Biochemist: The target is a cyanobacterial protein containing a type I restriction enzyme R protein N-terminal domain.

Its sequence, possibly just one domain, is: MEKISHPDIIVTSPDGEYLIIVEVKSNDVSKQRQYGMNQLERLMIEFGCSIGLLVAGERVIVLQDSFDDSHGSSIRVVGEAKLPNYLLPPADEQWQGNPYLEFESQVQRWLEKLKLQTSTDSLPDDLRNLFGGRIINLLRLGEIRAGGPRAWSKFVK

The starting 64-residue minibinder is: SNLSEEEKDYVDKHKTEKLFKKLKKAAKYVGDKEEYKKAYEKHKKLFKKYVDEDDIKEFLEIVN

Structure prediction before any mutation:
Amino acid sequence: MEKISHPDIIVTSPDGEYLIIVEVKSNDVSKQRQYGMNQLERLMIEFGCSIGLLVAGERVIVLQDSFDDSHGSSIRVVGEAKLPNYLLPPADEQWQGNPYLEFESQVQRWLEKLKLQTSTDSLPDDLRNLFGGRIINLLRLGEIRAGGPRAWSKFVK
Amino acid sequence: SNLSEEEKDYVDKHKTEKLFKKLKKAAKYVGDKEEYKKAYEKHKKLFKKYVDEDDIKEFLEIVN
Repeated sequence: MEKISHPDIIVTSPDGEYLIIVEVKSNDVSKQRQYGMNQLERLMIEFGCSIGLLVAGERVIVLQDSFDDSHGSSIRVVGEAKLPNYLLPPADEQWQGNPYLEFESQVQRWLEKLKLQTSTDSLPDDLRNLFGGRIINLLRLGEIRAGGPRAWSKFVK
Repeated sequence: SNLSEEEKDYVDKHKTEKLFKKLKKAAKYVGDKEEYKKAYEKHKKLFKKYVDEDDIKEFLEIVN
């Protein structure tokens, strides 16, 4: 039986632990944002992951488990920031093919670029402050991968 | 309410062990030791009741 969903992007430790789960939505419409937040929370609980990123349209939102609740989930929004302009599609252009998958790939390439850089100079100040050393260190420590067997499960709803 | 005391204990043990495993992973990789020490102290009674003493010692070595 197939899983209903898998993380869009994951960052794994050298011993295979999930360090960050990333969920990507092509827009920040309120309903899509809420759906993405709920999905990301469920994934973080399922995989025992304390840090999540929701990338929705023009924004990145950081979720983190505060460990306040002994019954399961105390995942909170830590904050949010605008994505760098170079990740946003031009206002008068449309993505070719499947825009969702192209944006997801662009986000993954962006995270891989951040992993390889020795400084955070490429990040705007608000995003640098939001990510802090914590997220950047995890990107550097971990391996960034597309999640799950999504390619063969193309009708996962 | 509708669970027996044994069923409640089993559920509490399972949830506590999952929470501790997640906390230990965060302490090992995420790096803010003081935050995770505080989280441990908040749940110390439950962790001492349900989590193996050797696992707790390993966690404390990570955060201290």

What does the site look like?

Structural biologist: Every structure and binding outcome here is computed, not measured. The site centers on a target loop running from Phe67 to Gly72, with Asp65 just before it. The target also offers acidic Asp15 and Glu17, and a patch around Arg134 and Leu138. Two binder helices meet this surface.

Biochemist: The binder's Lys25, in helix 1, forms a salt bridge with target Glu17 and hydrogen bonds to the target backbone at Phe47 and Gly48. Is the K25V variant worth pursuing for binding?

Structural biologist: Yes, it is predicted to bind better, and it becomes the parent sequence. Valine gives up those polar bonds but still rests against Glu17, while binder Lys22 gains contact with target Cys49. A compact side chain may let the helix settle more snugly.

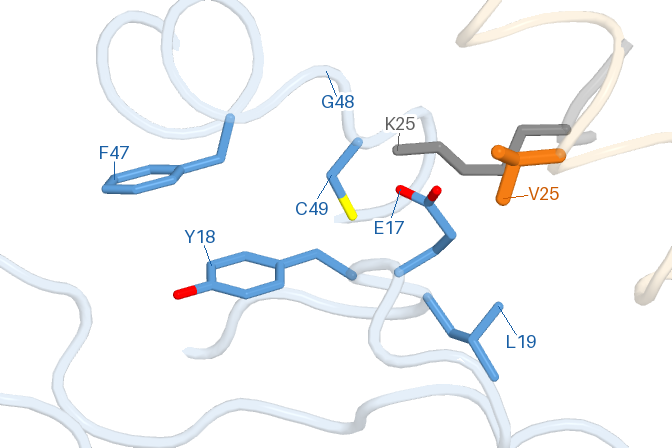
K25V near target Glu17, Phe47 and Gly48, with the old side chain gray, the new one orange and target residues blue. These views use one predicted model apiece and draw its polar contacts as dashes; the description keeps to bonds found in a majority of the models.

Biochemist: In helix 1, Leu23 lies against target Phe67, and Lys28 pairs with target Asp15. Would L23G with K28N tighten or loosen the grip?

Structural biologist: Loosen it, by prediction. Glycine hardly reaches Phe67, asparagine has no lasting partner, and binder Glu35 loses its salt bridge to target Arg134. Lost packing, lost charge pairs or a floppier helix could each contribute.

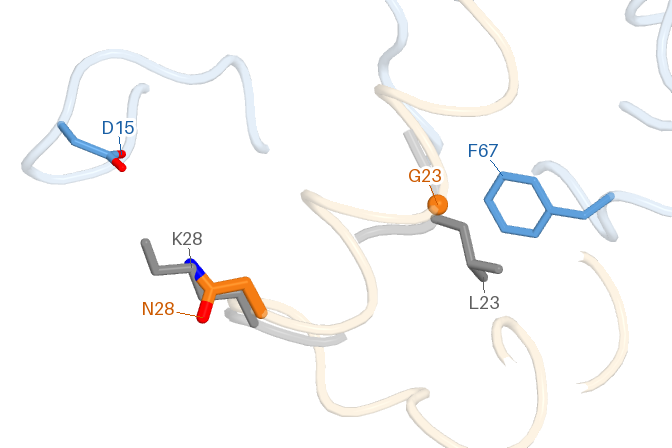
L23G and K28N with target Phe67 and Asp15.

Biochemist: Binder Leu19 in helix 1 touches target Phe67 and Ser70; His43 in helix 2 touches Ser70 and hydrogen bonds to Phe67's backbone. Does binding get worse or better with L19T plus H43F?

Structural biologist: Better, the prediction says, and both enter the parent sequence. Threonine hydrogen bonds to the target backbone at Ser70 and Gly72, while phenylalanine lies along target Asp68, Asp69 and Ser70. Either may improve the fit to this loop.

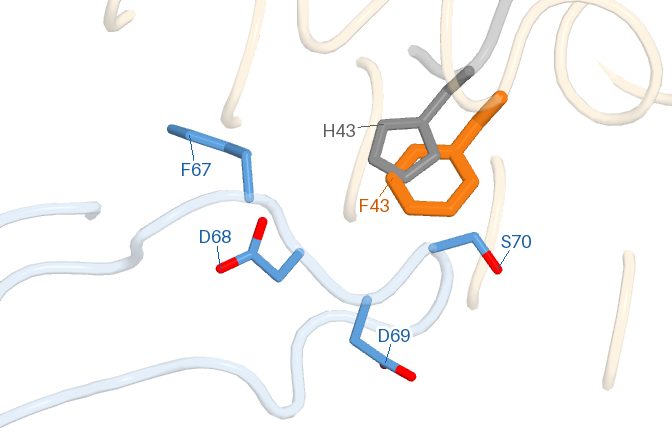
H43F beside the target loop from Phe67 to Ser70.

Biochemist: In helix 1, Lys22 bridges to target Asp65 amid Gly48, Cys49, Ser50 and Phe67, and Val30 contacts target Ile51, Arg134 and Leu138. By your best estimate, does K22L with V30F strengthen, weaken or preserve binding?

Structural biologist: It weakens predicted binding greatly. Both keep most of their neighbors, but leucine cannot pair with Asp65. Leaving that carboxylate without a countercharge is a plausible cost, though the bulkier Phe30 may share the blame.

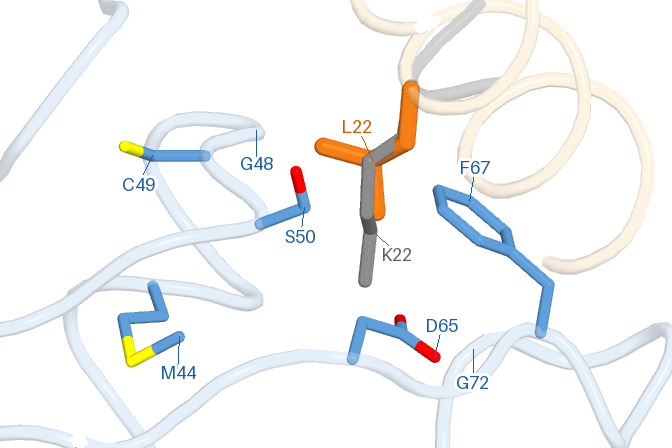
K22L among target Gly48, Cys49, Ser50, Asp65 and Phe67.

Biochemist: T19G removes the binder's hydroxyl beside the target's Ser70 and Gly72 backbone, and V30L enlarges the side chain facing target Leu138. Does the pair reduce affinity?

Structural biologist: No, predicted affinity stays about level, so the parent sequence stands. Leu30 keeps valine's partners. Gly19 only grazes the loop, but binder Lys22 gains a hydrogen bond to Gly72's backbone and binder Phe47 meets Ser70, perhaps compensating.

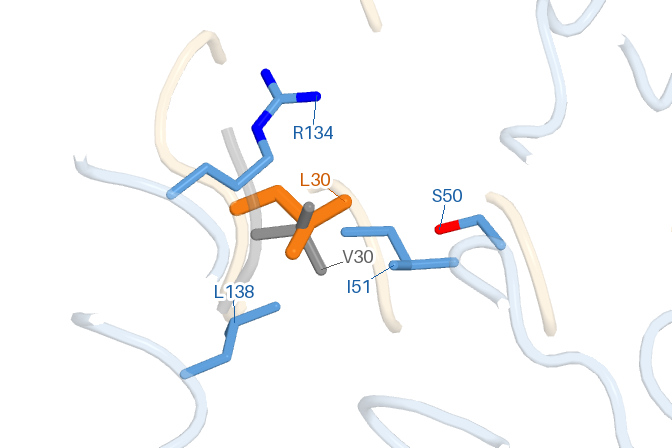
V30L against target Ile51, Arg134 and Leu138.

Biochemist: Lys15 in helix 1 leans on target His71, and binder Lys22 pairs with target Asp65. Is a variant with K15L and K22R worth pursuing?

Structural biologist: Not for binding, which is computed to be essentially unchanged. Leucine still meets His71 and arginine retains the salt bridge, suggesting that either positive side chain can serve at 22 in this setting.

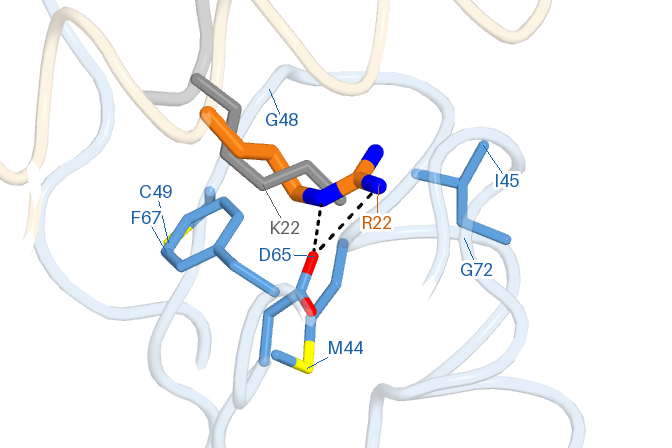
K22R near target Gly48, Cys49, Asp65 and Phe67.

Biochemist: Binder Thr19 bonds to the target loop's backbone, a helical turn from Lys22 and its salt bridge. Would T19Q with K22H tighten or loosen the grip?

Structural biologist: Loosen it sharply, in the prediction. Both newcomers hydrogen bond to target Asp65, and to the target backbone, glutamine at Asp69 and histidine at Cys49. The salt bridge is gone, however. A mostly neutral histidine probably serves Asp65 poorly, although glutamine may also hurt.

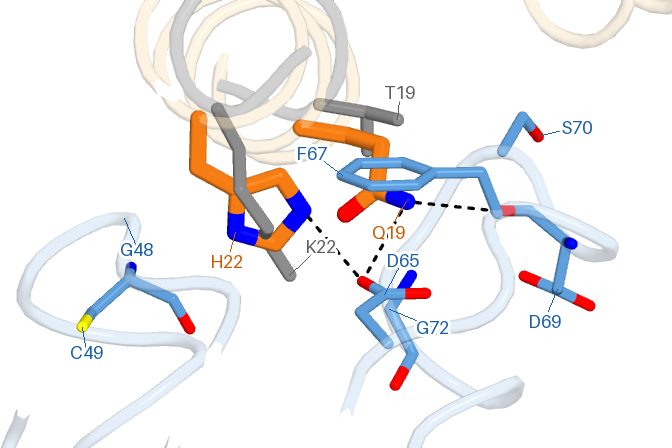
K22H and T19Q with target Cys49, Asp65, Phe67 and Asp69.

Biochemist: Binder Lys15 touches target His71, and Ala39 in helix 2 touches target Phe67. Is binding worse or better with K15Q and A39Q?

Structural biologist: Worse, according to the prediction. Each glutamine keeps its predecessor's partner, so the contacts offer no explanation. Possibly a larger, polar residue sits badly against the Phe67 ring.

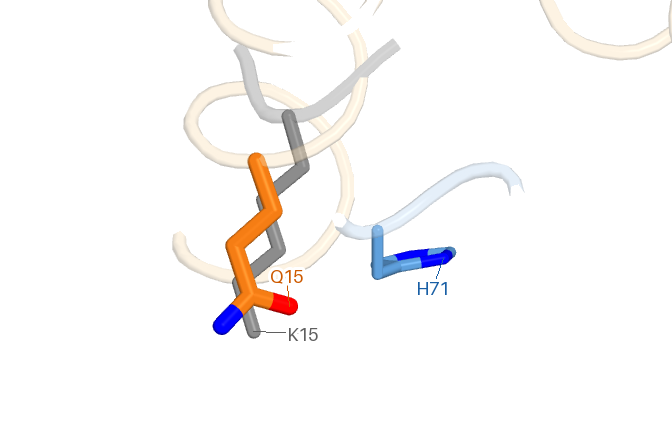
K15Q beside target His71.

Biochemist: Binder Leu23 also rests on target Phe67. What is your estimate for L23F alone: does it strengthen, weaken or preserve binding?

Structural biologist: It is expected to weaken it severely. The new ring still meets Phe67, but binder Ala39 no longer does. I infer that the space between the helices accommodates leucine and is crowded by a second aromatic ring.

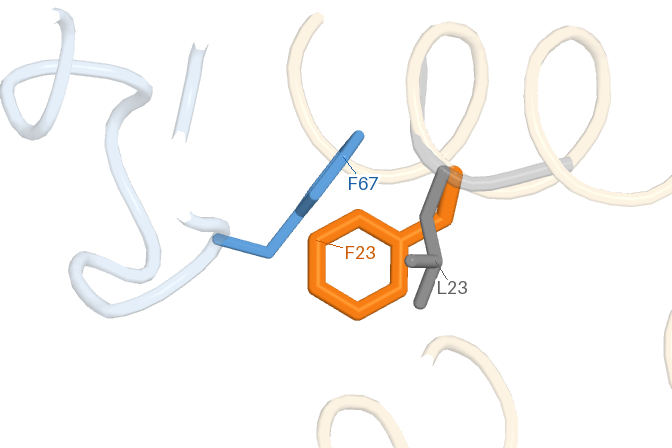
L23F against target Phe67.

Biochemist: T19A takes away the binder threonine's hydrogen bonds to target Ser70 and Gly72. Does it reduce affinity?

Structural biologist: No, modelled affinity is much the same. Alanine touches target His71, binder Lys18 leans on target Glu46, and binder Lys22 again bonds to Gly72's backbone. The threonine hydroxyl appears dispensable.

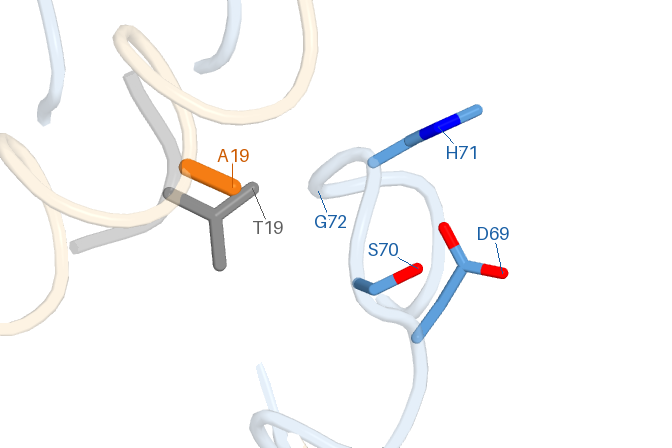
T19A beside target Ser70, His71 and Gly72.

Biochemist: Binder Val30 sits on target Ile51, Arg134 and Leu138, while Gly31, in the binder's following loop, skims Arg134. Is V30Q with G31D worth pursuing?

Structural biologist: Not for binding; the prediction hardly moves. Gln30 leaves Ile51 but hydrogen bonds to target Ser50 and Arg134. Asp31 just brushes target Asn137, and binder Asp32 gains a salt bridge to Arg134. Polar gains may offset lost nonpolar contact.

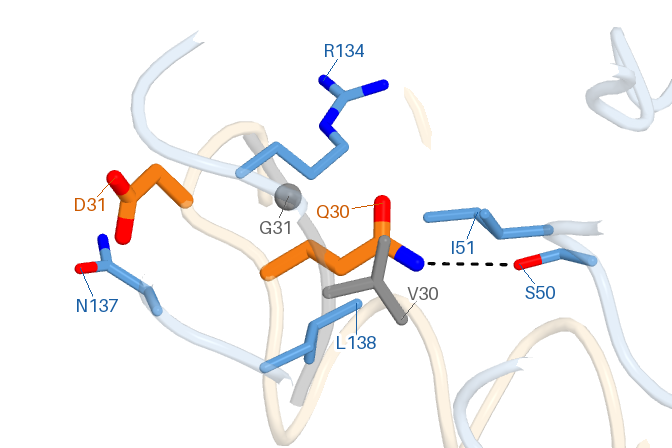
V30Q and G31D near target Ser50, Arg134, Asn137 and Leu138.

Biochemist: Lys18 in helix 1 engages both the charge and backbone of target Glu46, and Lys42 in helix 2 pairs with target Asp68. Would K18Y with K42W tighten or loosen the grip?

Structural biologist: Loosen it, as modelled. Tyrosine scarcely reaches target Ile45, and tryptophan finds no stable contact. The likely problem is surrendering two salt bridges for rings with little to lie against.

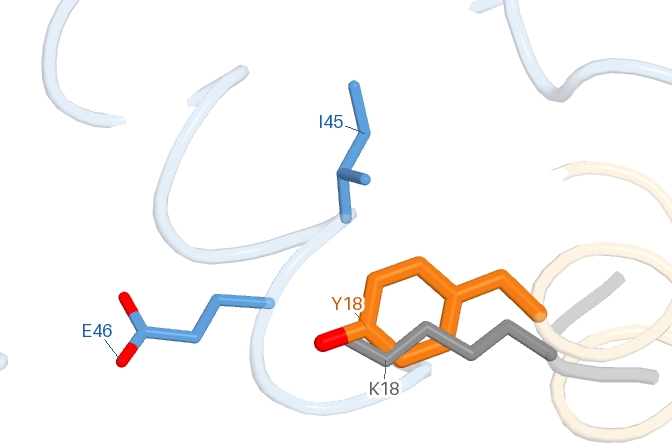
K18Y near target Ile45 and Glu46.

Biochemist: Binder Lys28 pairs with target Asp15, and binder Val30 occupies the patch around target Leu138. Does binding get worse or better with K28S and V30I?

Structural biologist: Most likely neither, going by the prediction. Isoleucine keeps valine's contacts, while serine makes none that persist. The Asp15 salt bridge seems optional, unless isoleucine masks its loss.

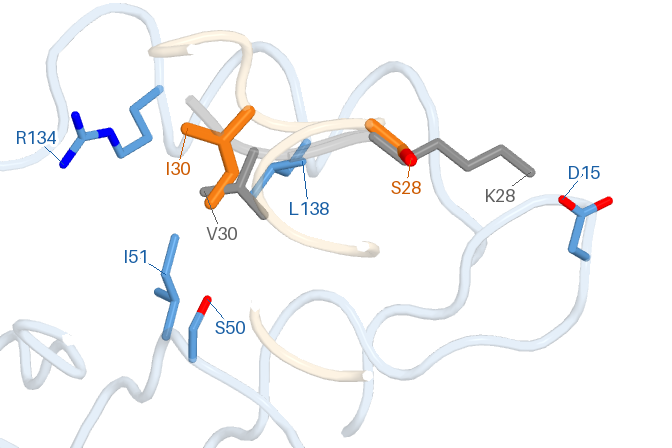
V30I and K28S with target Asp15, Ile51, Arg134 and Leu138.

Biochemist: Binder Val25 rests on target Glu17; Glu35 in helix 2 only skirts target Gln64 and Arg134 here. Would you estimate that V25Y with E35A strengthens, weakens or preserves binding?

Structural biologist: Weakens it greatly, by the computed estimate. Tyrosine stays on Glu17, and Ala35 has no consistent partner. Binder Tyr29 gains target Pro14 while binder Ala39 leaves target Phe67, so the bulky ring may shift the binder's seating.

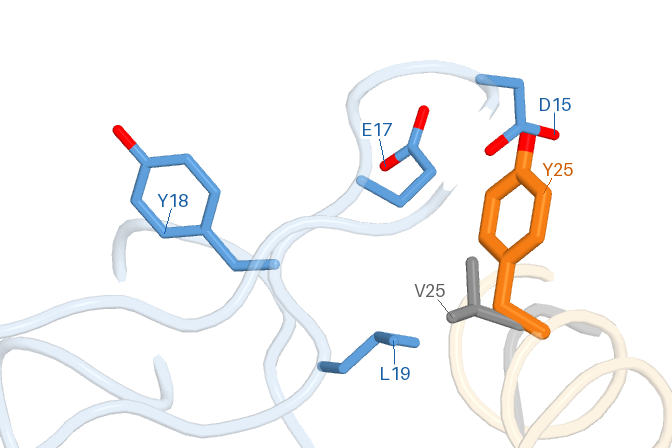
V25Y near target Asp15, Glu17 and Tyr18.

Biochemist: Now V25Y, facing target Glu17, comes with A39M, where the binder's alanine touches target Phe67. Does that reduce affinity?

Structural biologist: Yes, predicted affinity falls steeply. Both residues keep those partners, and binder Tyr29 again meets target Pro14. Tyrosine at 25 is the shared suspect, though neither variant isolates it.

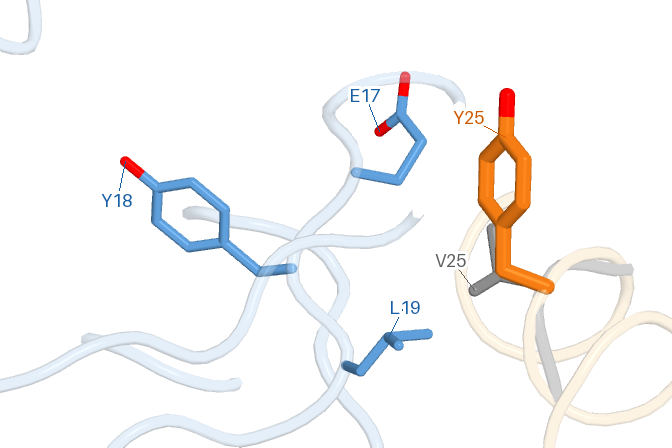
V25Y beside target Glu17, Tyr18 and Leu19.

Biochemist: Binder Thr19 bonds to target Ser70 and Gly72, and Leu46 in helix 2 lightly brushes Ser70. Is T19G with L46I worth pursuing?

Structural biologist: Yes, it is predicted to bind better and becomes the parent sequence. Both new residues only graze the target, but binder Lys22 adds hydrogen bonds to the target backbone at Met44 and Gly72. Glycine may give that lysine room. Still, T19G with V30L is neutral, so glycine alone cannot take the credit.

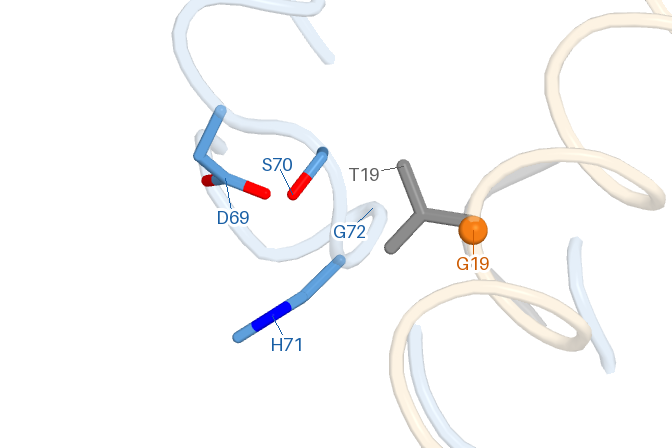
T19G beside the target loop from Asp69 to Gly72.

Biochemist: Binder Lys22 now holds target Met44, Gly72 and Asp65, and binder Phe43 covers target Asp68 through Ser70. Would K22R with F43H tighten or loosen the grip?

Structural biologist: The prediction is a looser grip. Arginine keeps the salt bridge but loses both backbone bonds. Histidine bonds to the backbone of target Phe67 but leaves Asp68. Lysine may fit this setting more exactly, or the smaller ring may be responsible.

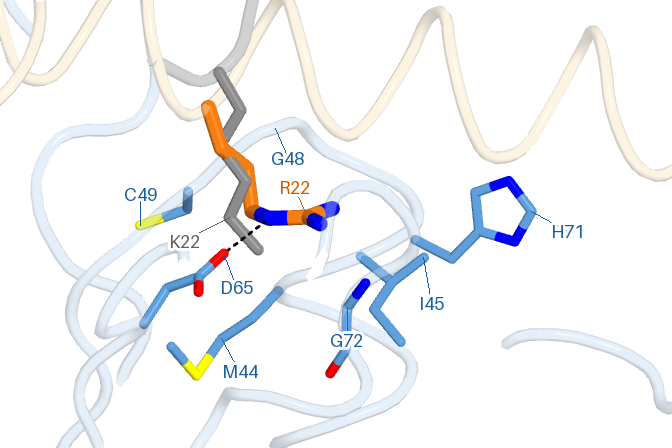
K22R among target Met44, Asp65, Phe67 and Gly72.

Biochemist: Lys21 in helix 1 has only a glancing contact with target Glu17, while binder Phe43 lies along the target loop. Is binding worse or better with K21M and F43H?

Structural biologist: Worse, as computed. Methionine remains marginal, and histidine merely skims target Phe67 and Asp69. Both variants with F43H decline, which suggests that phenylalanine's broader packing matters, although each carries another substitution.

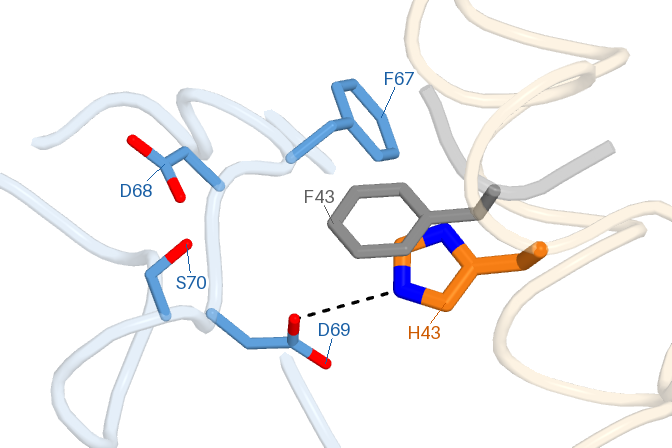
F43H beside target Phe67, Asp68, Asp69 and Ser70.

Biochemist: Which design comes out best overall?

Structural biologist: The one carrying L19G, K25V, H43F and L46I relative to the start. Its predicted binding is far better, and its interface is modelled with confidence.

Its sequence is: SNLSEEEKDYVDKHKTEKGFKKLKVAAKYVGDKEEYKKAYEKFKKIFKKYVDEDDIKEFLEIVN

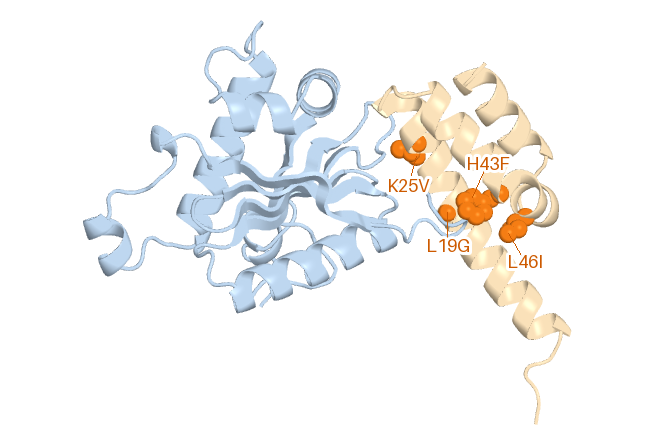
The final complex, with the target pale blue, the binder pale orange and side chains that differ from the start as orange spheres.

Biochemist: So what does this target want from a binder?

Structural biologist: The predictions favor surrounding target Phe67 with binder Lys22, Leu23, Ala26 and Tyr36. They favor a positive charge at 22 for target Asp65, preferably lysine, which can also reach the target backbone. Binder position 19 does well with a small residue, 25 with compact valine, and 43 with phenylalanine along the target loop.

Binder Tyr29 contacts target Asp15, Leu19 and Leu141, though, like Ala26 and Tyr36, it is never varied. Binder position 30 appears to accept valine, leucine, isoleucine or glutamine.

The clearest thing to avoid is phenylalanine at 23. On the less certain evidence of paired substitutions, the predictions also disfavor an uncharged residue at 22, glycine at 23, tyrosine at 25, long side chains at 39, histidine at 43, and aromatic rings replacing the lysines at 18 and 42.